The target was redox-active disulfide protein 2 from Eubacteriales, possibly a single domain of it, and the binder was a nanobody (VHH).

Target sequence: MNIKILGMGCANCKKLYQSAEEAVKELNTDANIEKVEDIQKIMEYGVMRTPAIVINEKVKAFGRVPSKDEIKEYIKEEN

Starting nanobody: EVQLVESGGGVVQPGGSLRLSCVASRIIRRLELMAWYRQTPGNQRDWLATIISSGSTGYADSVKGRFTVSRDNAKNTVYLQMNSLRPEDTALYYCRDNTHGYWGQGTLVTVSS

Modelled complex:
């Protein structure tokens, strides 16, 4: 399972990354979390606002910071 | 699951126009983030345009002002209106449901004099 956090290193991007780490840990899921900060690569996902969370190349949310519980649900959708 | 079928590709002269269609097998209001991409041989797919369920749109700089993405929820269809076409727009064009990760089969656009 591959989790990508799209954004340019803003405070909300860092918060989303941390919440994703906590969600993965609490679910005990084998997932790789990576930051994507290159604007060209971010645009390739077609998101119009950051931060965004992408799991297995599917955009789960953009332009907001989902709660840890929401992120857990996104992860479960991919299992 | 969703199946996406593109149509409307063809051969046009430079400066011409085409409208591509992408028909979805399920109600597109559930398809939050739909996008268009294109690919030339030997290259990765390039993002062109996005439309979300609310109707808001975004465009790559290379096509801004020439291409317009729209959606018709009643017909489960997303469109790409392409104006002022150039030979460098020649590519295989794909629509994608970026929320669920589904790709269409692609439709070929050739722009040549």

The site comprised target residues M43, E44 and Y45 in a helix, K58, V59 and F62 in strands, and G46, V47, M48, R49 and E57 in loops. Numbering is sequential along each chain and follows no antibody scheme. All structures and binding effects described here were predicted by a model, and none is an experimental observation. Each mutant was made from, and compared with, the best design so far, called the template.

## Mutant 1: R96→H

R96→H, in CDR3, scored far below the template. The arginine had hydrogen-bonded to the backbone of target E57, whereas the mutant could not be placed reliably on the target. The shorter histidine probably could not reach that backbone.

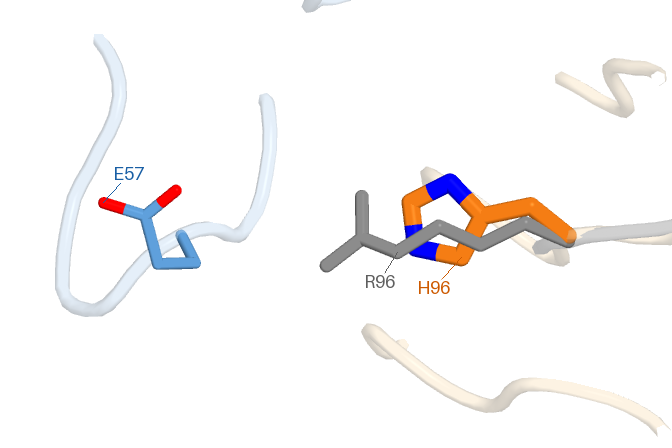
R96→H overlaid on the template's pose near target E57, with the old side chain gray, the new one orange and target residues blue. These views use one predicted model apiece and draw its polar contacts as dashes; the description keeps to bonds found in a majority of the models.

## Mutant 2: R96→L and N98→D

Together, R96→L and N98→D came out far behind in the prediction, with no dependable binding mode. In the template, CDR3 residue N98 hydrogen-bonded to the backbone of target Y45 and made a backbone-to-backbone bond with V59. Neither new side chain normally donates hydrogen bonds, so either edit could have been responsible.

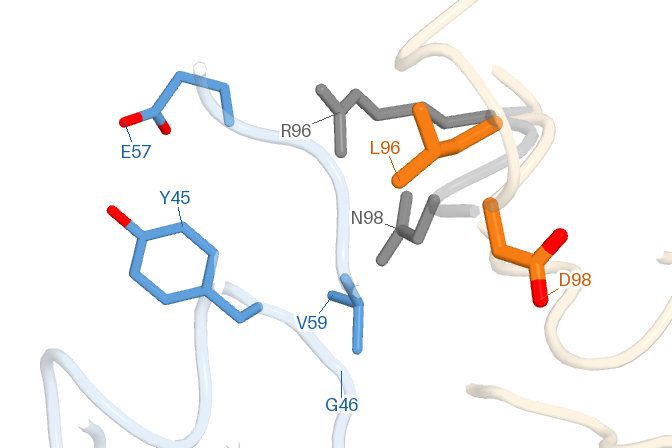
R96→L and N98→D overlaid on the template's pose, with target Y45, G46, E57 and V59.

## Mutant 3: L33→Y

The CDR1 edit L33→Y scored far below the template. Leucine had packed against target V59 and F62; with tyrosine, the pose became uncertain. The larger ring may not have fitted this hydrophobic patch.

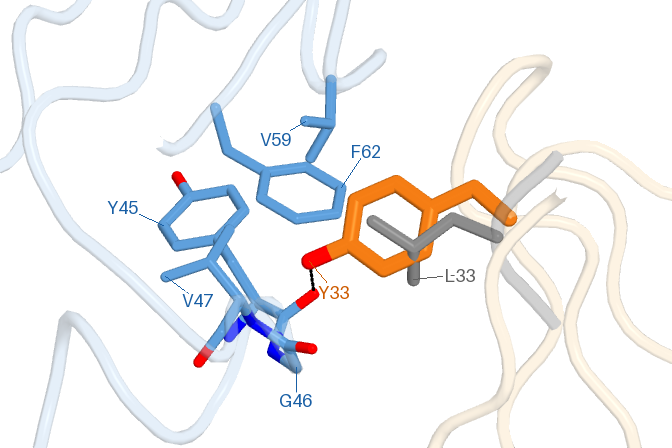
L33→Y beside target Y45, G46, V47, V59 and F62.

## Mutant 4: L33→D

L33→D also fell far behind in the prediction and yielded no reliable complex. Aspartate would put a charge where leucine had covered target V59 and F62, probably a costly exchange on a nonpolar surface.

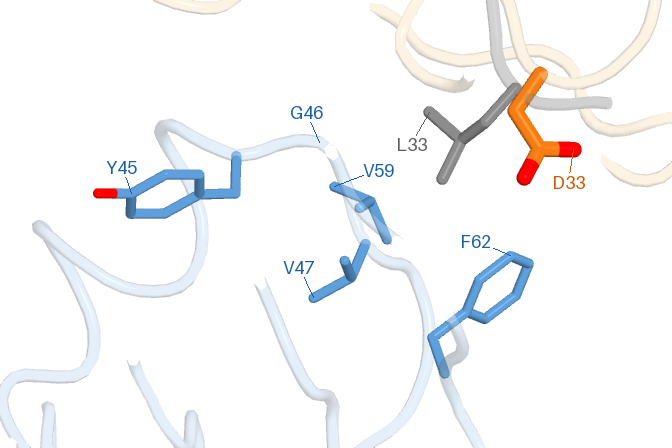
L33→D overlaid on the template's pose, with target Y45, G46, V47, V59 and F62.

## Mutant 5: S56→M

With S56→M, in CDR2, the prediction was about level with the template, which was kept. Serine had only grazed target M48, while methionine packed against both M48 and R49. The added contact brought no evident benefit.

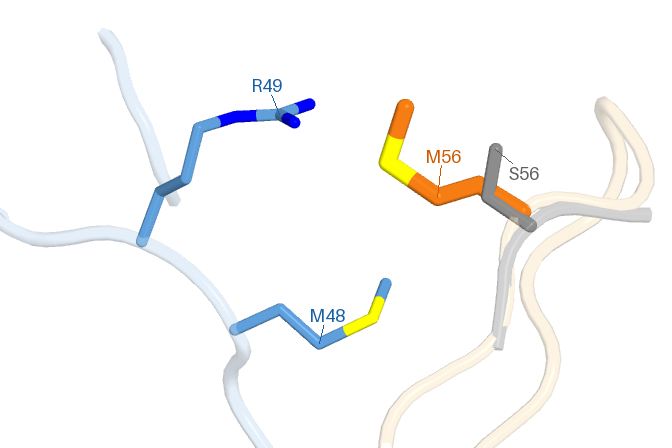
S56→M beside target M48 and R49.

## Mutant 6: L33→G and I52→N

The pair L33→G and I52→N scored far below the template and had no trustworthy pose. Binder L33 had rested on target V59 and F62, and I52, in CDR2, on M48 and F62. Losing both hydrophobic side chains probably left F62 poorly covered.

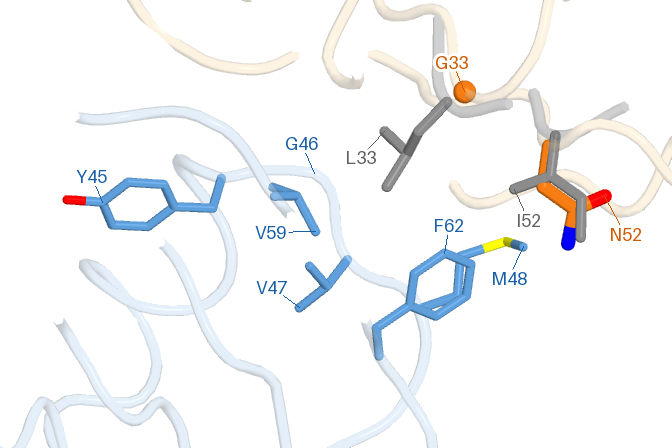
L33→G and I52→N overlaid on the template's pose, with target residues including M48, V59 and F62.

## Mutant 7: I52→L

I52→L came out behind in the prediction. Isoleucine's packing on target M48 and F62 gave way to an uncertain placement. Because the two residues are isomers, side-chain shape seemed to matter here.

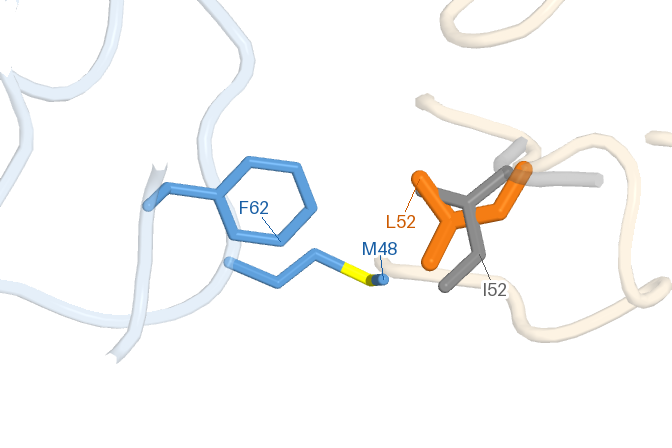
I52→L beside target M48 and F62.

## Mutant 8: L31→M and G101→A

Combining L31→M in CDR1 with G101→A in CDR3 scored far above the template, and this mutant replaced it. Position 31 had no persistent target contact before or after. G101 had brushed target K58, and alanine brushed E57 as well. These faint contacts did not explain the gain. Alanine may have stiffened the loop, but neither edit was tested alone.

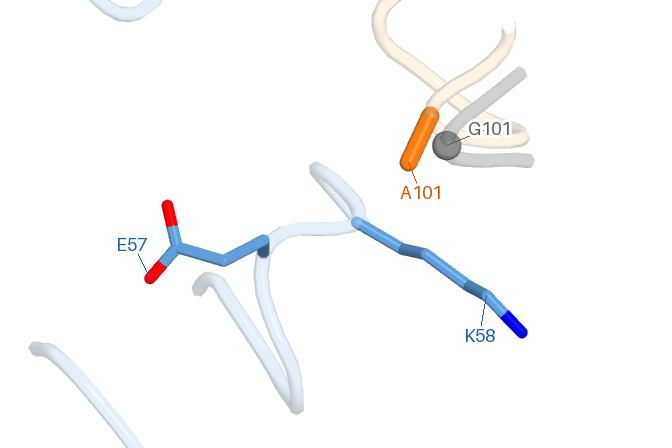
G101→A beside target E57 and K58.

## Mutant 9: L33→H and H100→D

L33→H with H100→D scored below the new template. Histidine 33 retained the packing on target V59 and F62 and added a hydrogen bond to the G46 backbone, but binder T50 stopped packing on G46. CDR3 position 100 only skimmed target K58 either way, so aspartate gained no salt bridge. The cost could not be assigned to one edit.

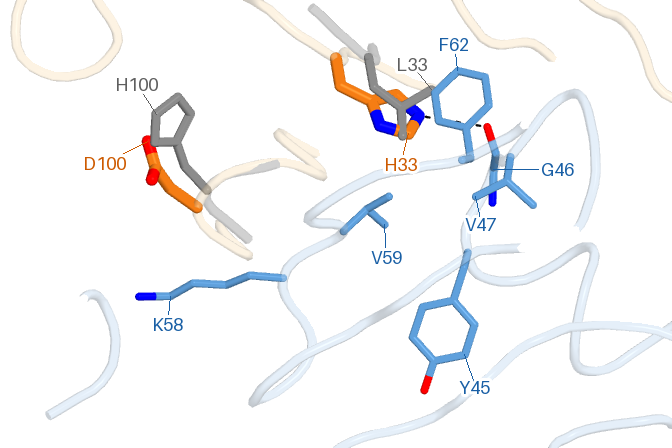
L33→H and H100→D with target residues including G46, K58, V59 and F62.

## Mutant 10: R96→P

The prediction put R96→P far behind, without a credible pose. Proline could not supply arginine's hydrogen bond to the target E57 backbone and may also have distorted the base of CDR3.

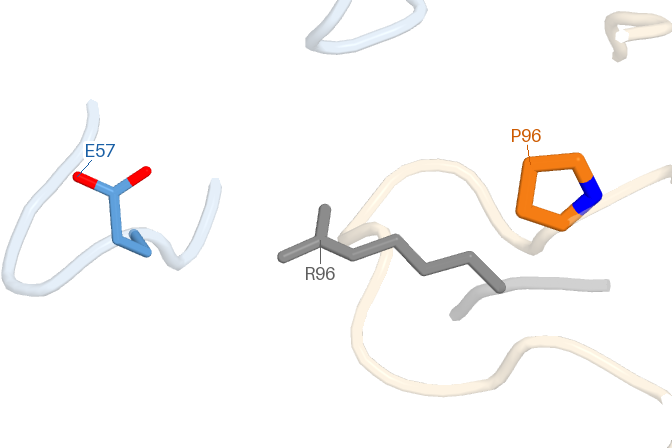
R96→P overlaid on the template's pose near target E57.

## Mutant 11: I52→E and G58→N

The CDR2 edits I52→E and G58→N came out behind in the prediction. Glutamate preserved isoleucine's packing on target M48 and F62 and added a salt bridge to R49. Asparagine packed on M48, which glycine had hardly reached, while binder T50 lost its own packing there. N58 may have displaced T50, although the edits were not separated.

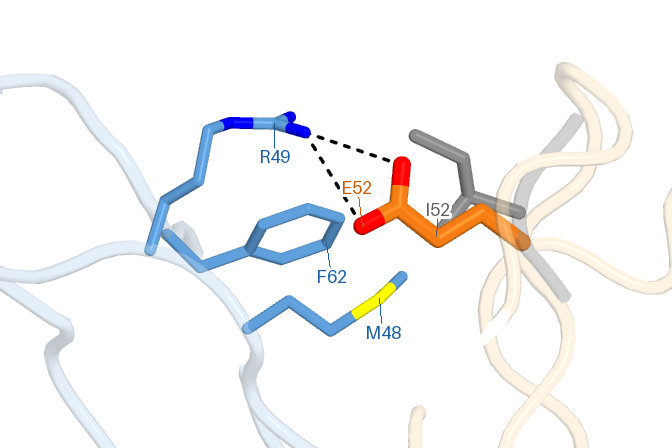
I52→E beside target M48, R49 and F62.

## Mutant 12: T57→V and N98→V

T57→V plus N98→V scored far below the template, and no pose could be assigned with confidence. T57, in CDR2, had only marginal contact with target M48. The likelier cause was the loss of the N98 amide, since valine's side chain cannot hydrogen-bond to the target Y45 backbone.

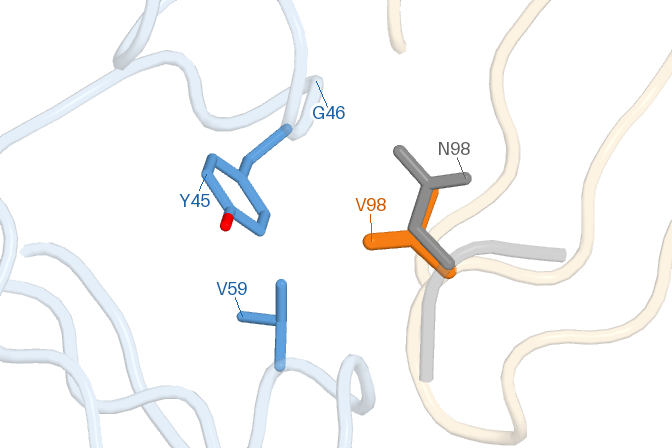
N98→V beside target Y45, G46 and V59.

## Mutant 13: T57→F and N98→L

With T57→F and N98→L, the design fell behind in the prediction. Position 57 remained at the fringe of target M48. Leucine 98 kept the backbone bond with V59 but traded the Y45 hydrogen bond for packing on G46. Binder T50 lost its packing on G46, and R96 its bond to E57, suggesting that the disturbance spread across the interface.

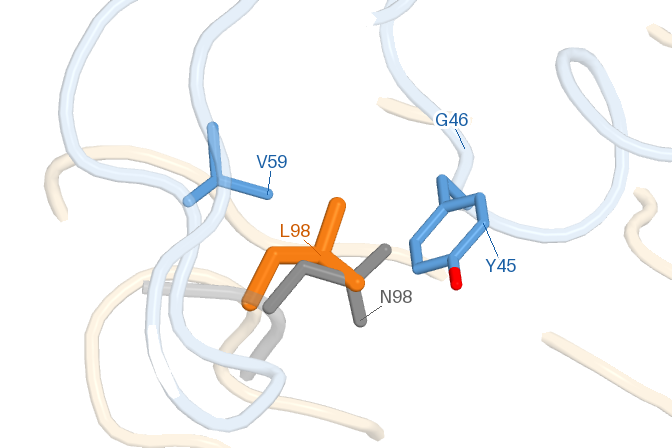
N98→L beside target Y45, G46 and V59.

## Mutant 14: H100→R

H100→R scored above the template and was carried forward. Arginine, like histidine, made only glancing contact with target K58, so the contacts left the improvement unexplained.

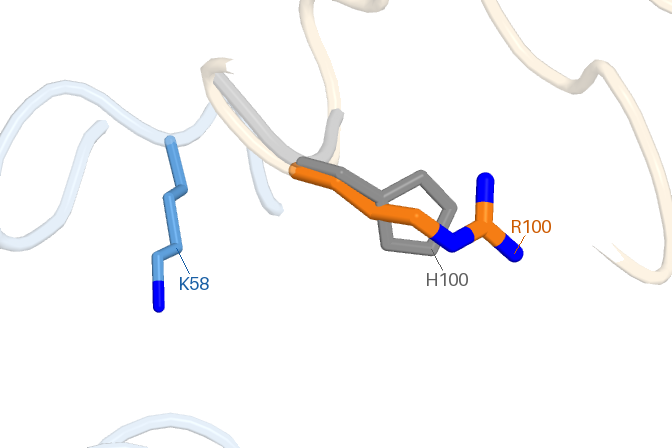
H100→R beside target K58.

## Mutant 15: T50→D and T99→Y

T50→D and T99→Y together came out far behind, with no reliable predicted complex. T50, in CDR2, had hydrogen-bonded to the target G46 backbone and packed on M48, whereas T99, in CDR3, lay lightly against K58 and V59. A carboxylate may have been a poor substitute for the T50 hydroxyl, though tyrosine's bulk could also have contributed.

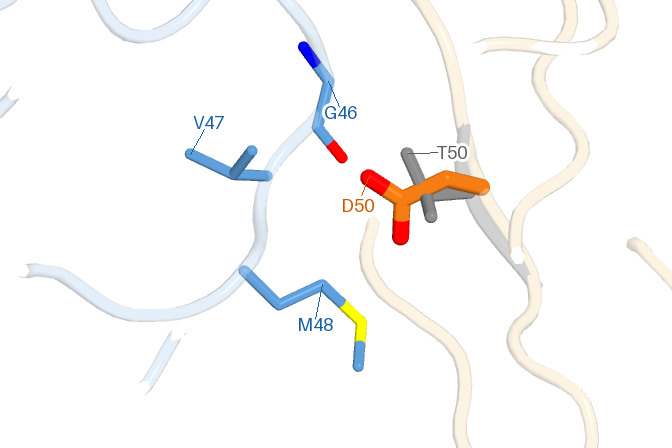
T50→D overlaid on the template's pose, with target G46, V47 and M48.

## Mutant 16: T50→S and I52→E

The combination of T50→S and I52→E came out ahead in the prediction and became the template. Serine kept threonine's hydrogen bond to target G46 and its packing on M48. Glutamate still lay against M48 and F62 while adding the R49 salt bridge, and binder L33 gained packing on target V47. Since I52→E had also appeared in mutant 11, which scored below its template, its value probably depended on the neighboring residues.

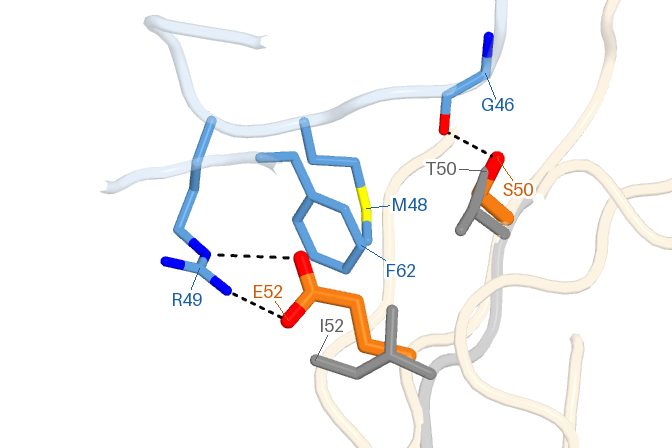
T50→S and I52→E with target G46, M48, R49 and F62.

## Mutant 17: E52→W and N98→Y

E52→W with N98→Y scored far below the template and left the binding mode unresolved. The edits removed both the carboxylate paired with target R49 and the amide bonded to Y45. Either large ring may also have crowded the interface.

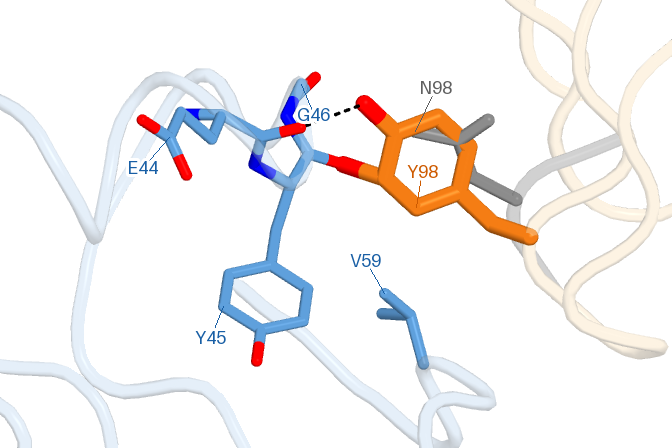
N98→Y beside target E44, Y45, G46 and V59.

## Mutant 18: S50→Q and R96→N

S50→Q and R96→N left the design far behind in the prediction, with no secure placement. Glutamine was perhaps too long for serine's place against target G46 and M48, and asparagine too short to replace arginine's bond to E57.

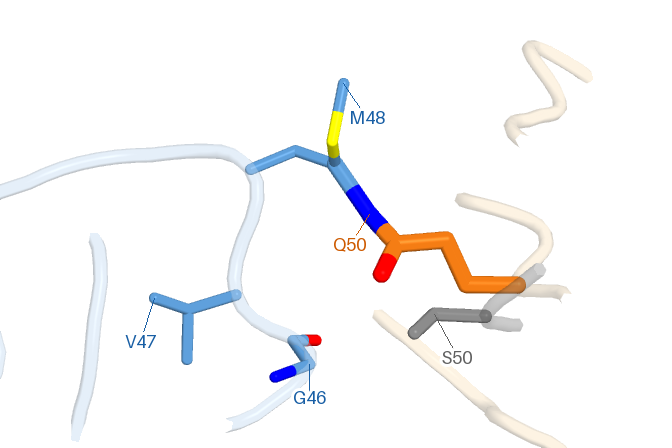
S50→Q beside target G46, V47 and M48.

## Final design

The best design was mutant 16, carrying L31→M, T50→S, I52→E, H100→R and G101→A. It scored far above the starting nanobody, and its interface was predicted with confidence.

Final sequence: EVQLVESGGGVVQPGGSLRLSCVASRIIRRMELMAWYRQTPGNQRDWLASIESSGSTGYADSVKGRFTVSRDNAKNTVYLQMNSLRPEDTALYYCRDNTRAYWGQGTLVTVSS

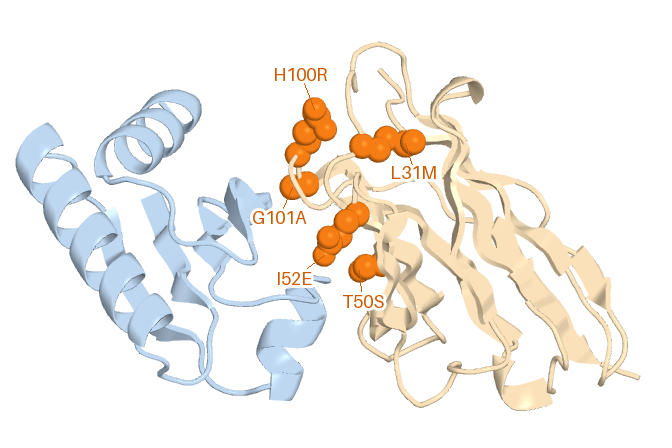
The final complex, with the target pale blue, the binder pale orange and the side chains that differ from the start as orange spheres.

The predictions favored a binder that hydrogen-bonded to the target's backbone around a hydrophobic patch. R96 bonded to target E57, N98 to Y45 and V59, and a small hydroxyl side chain at position 50 to G46. In the framework, which was never edited, Y37 bonded to target E44 and W47 packed on M43 and G46. Leucine suited position 33, covering target V47, V59 and F62. Position 52 accepted isoleucine or, alongside S50, a glutamate that packed on M48 and F62 and paired with R49. M31, R100 and A101 accompanied predicted gains despite little or no target contact.

The predictions argued against replacing L33, R96 or N98, since every mutant that did so fell behind. Aspartate or glutamine at position 50, and leucine, asparagine or tryptophan at 52, were also disfavored, although of these only leucine was tested alone. Extra packing on M48 from position 56 or 58 brought no predicted advantage.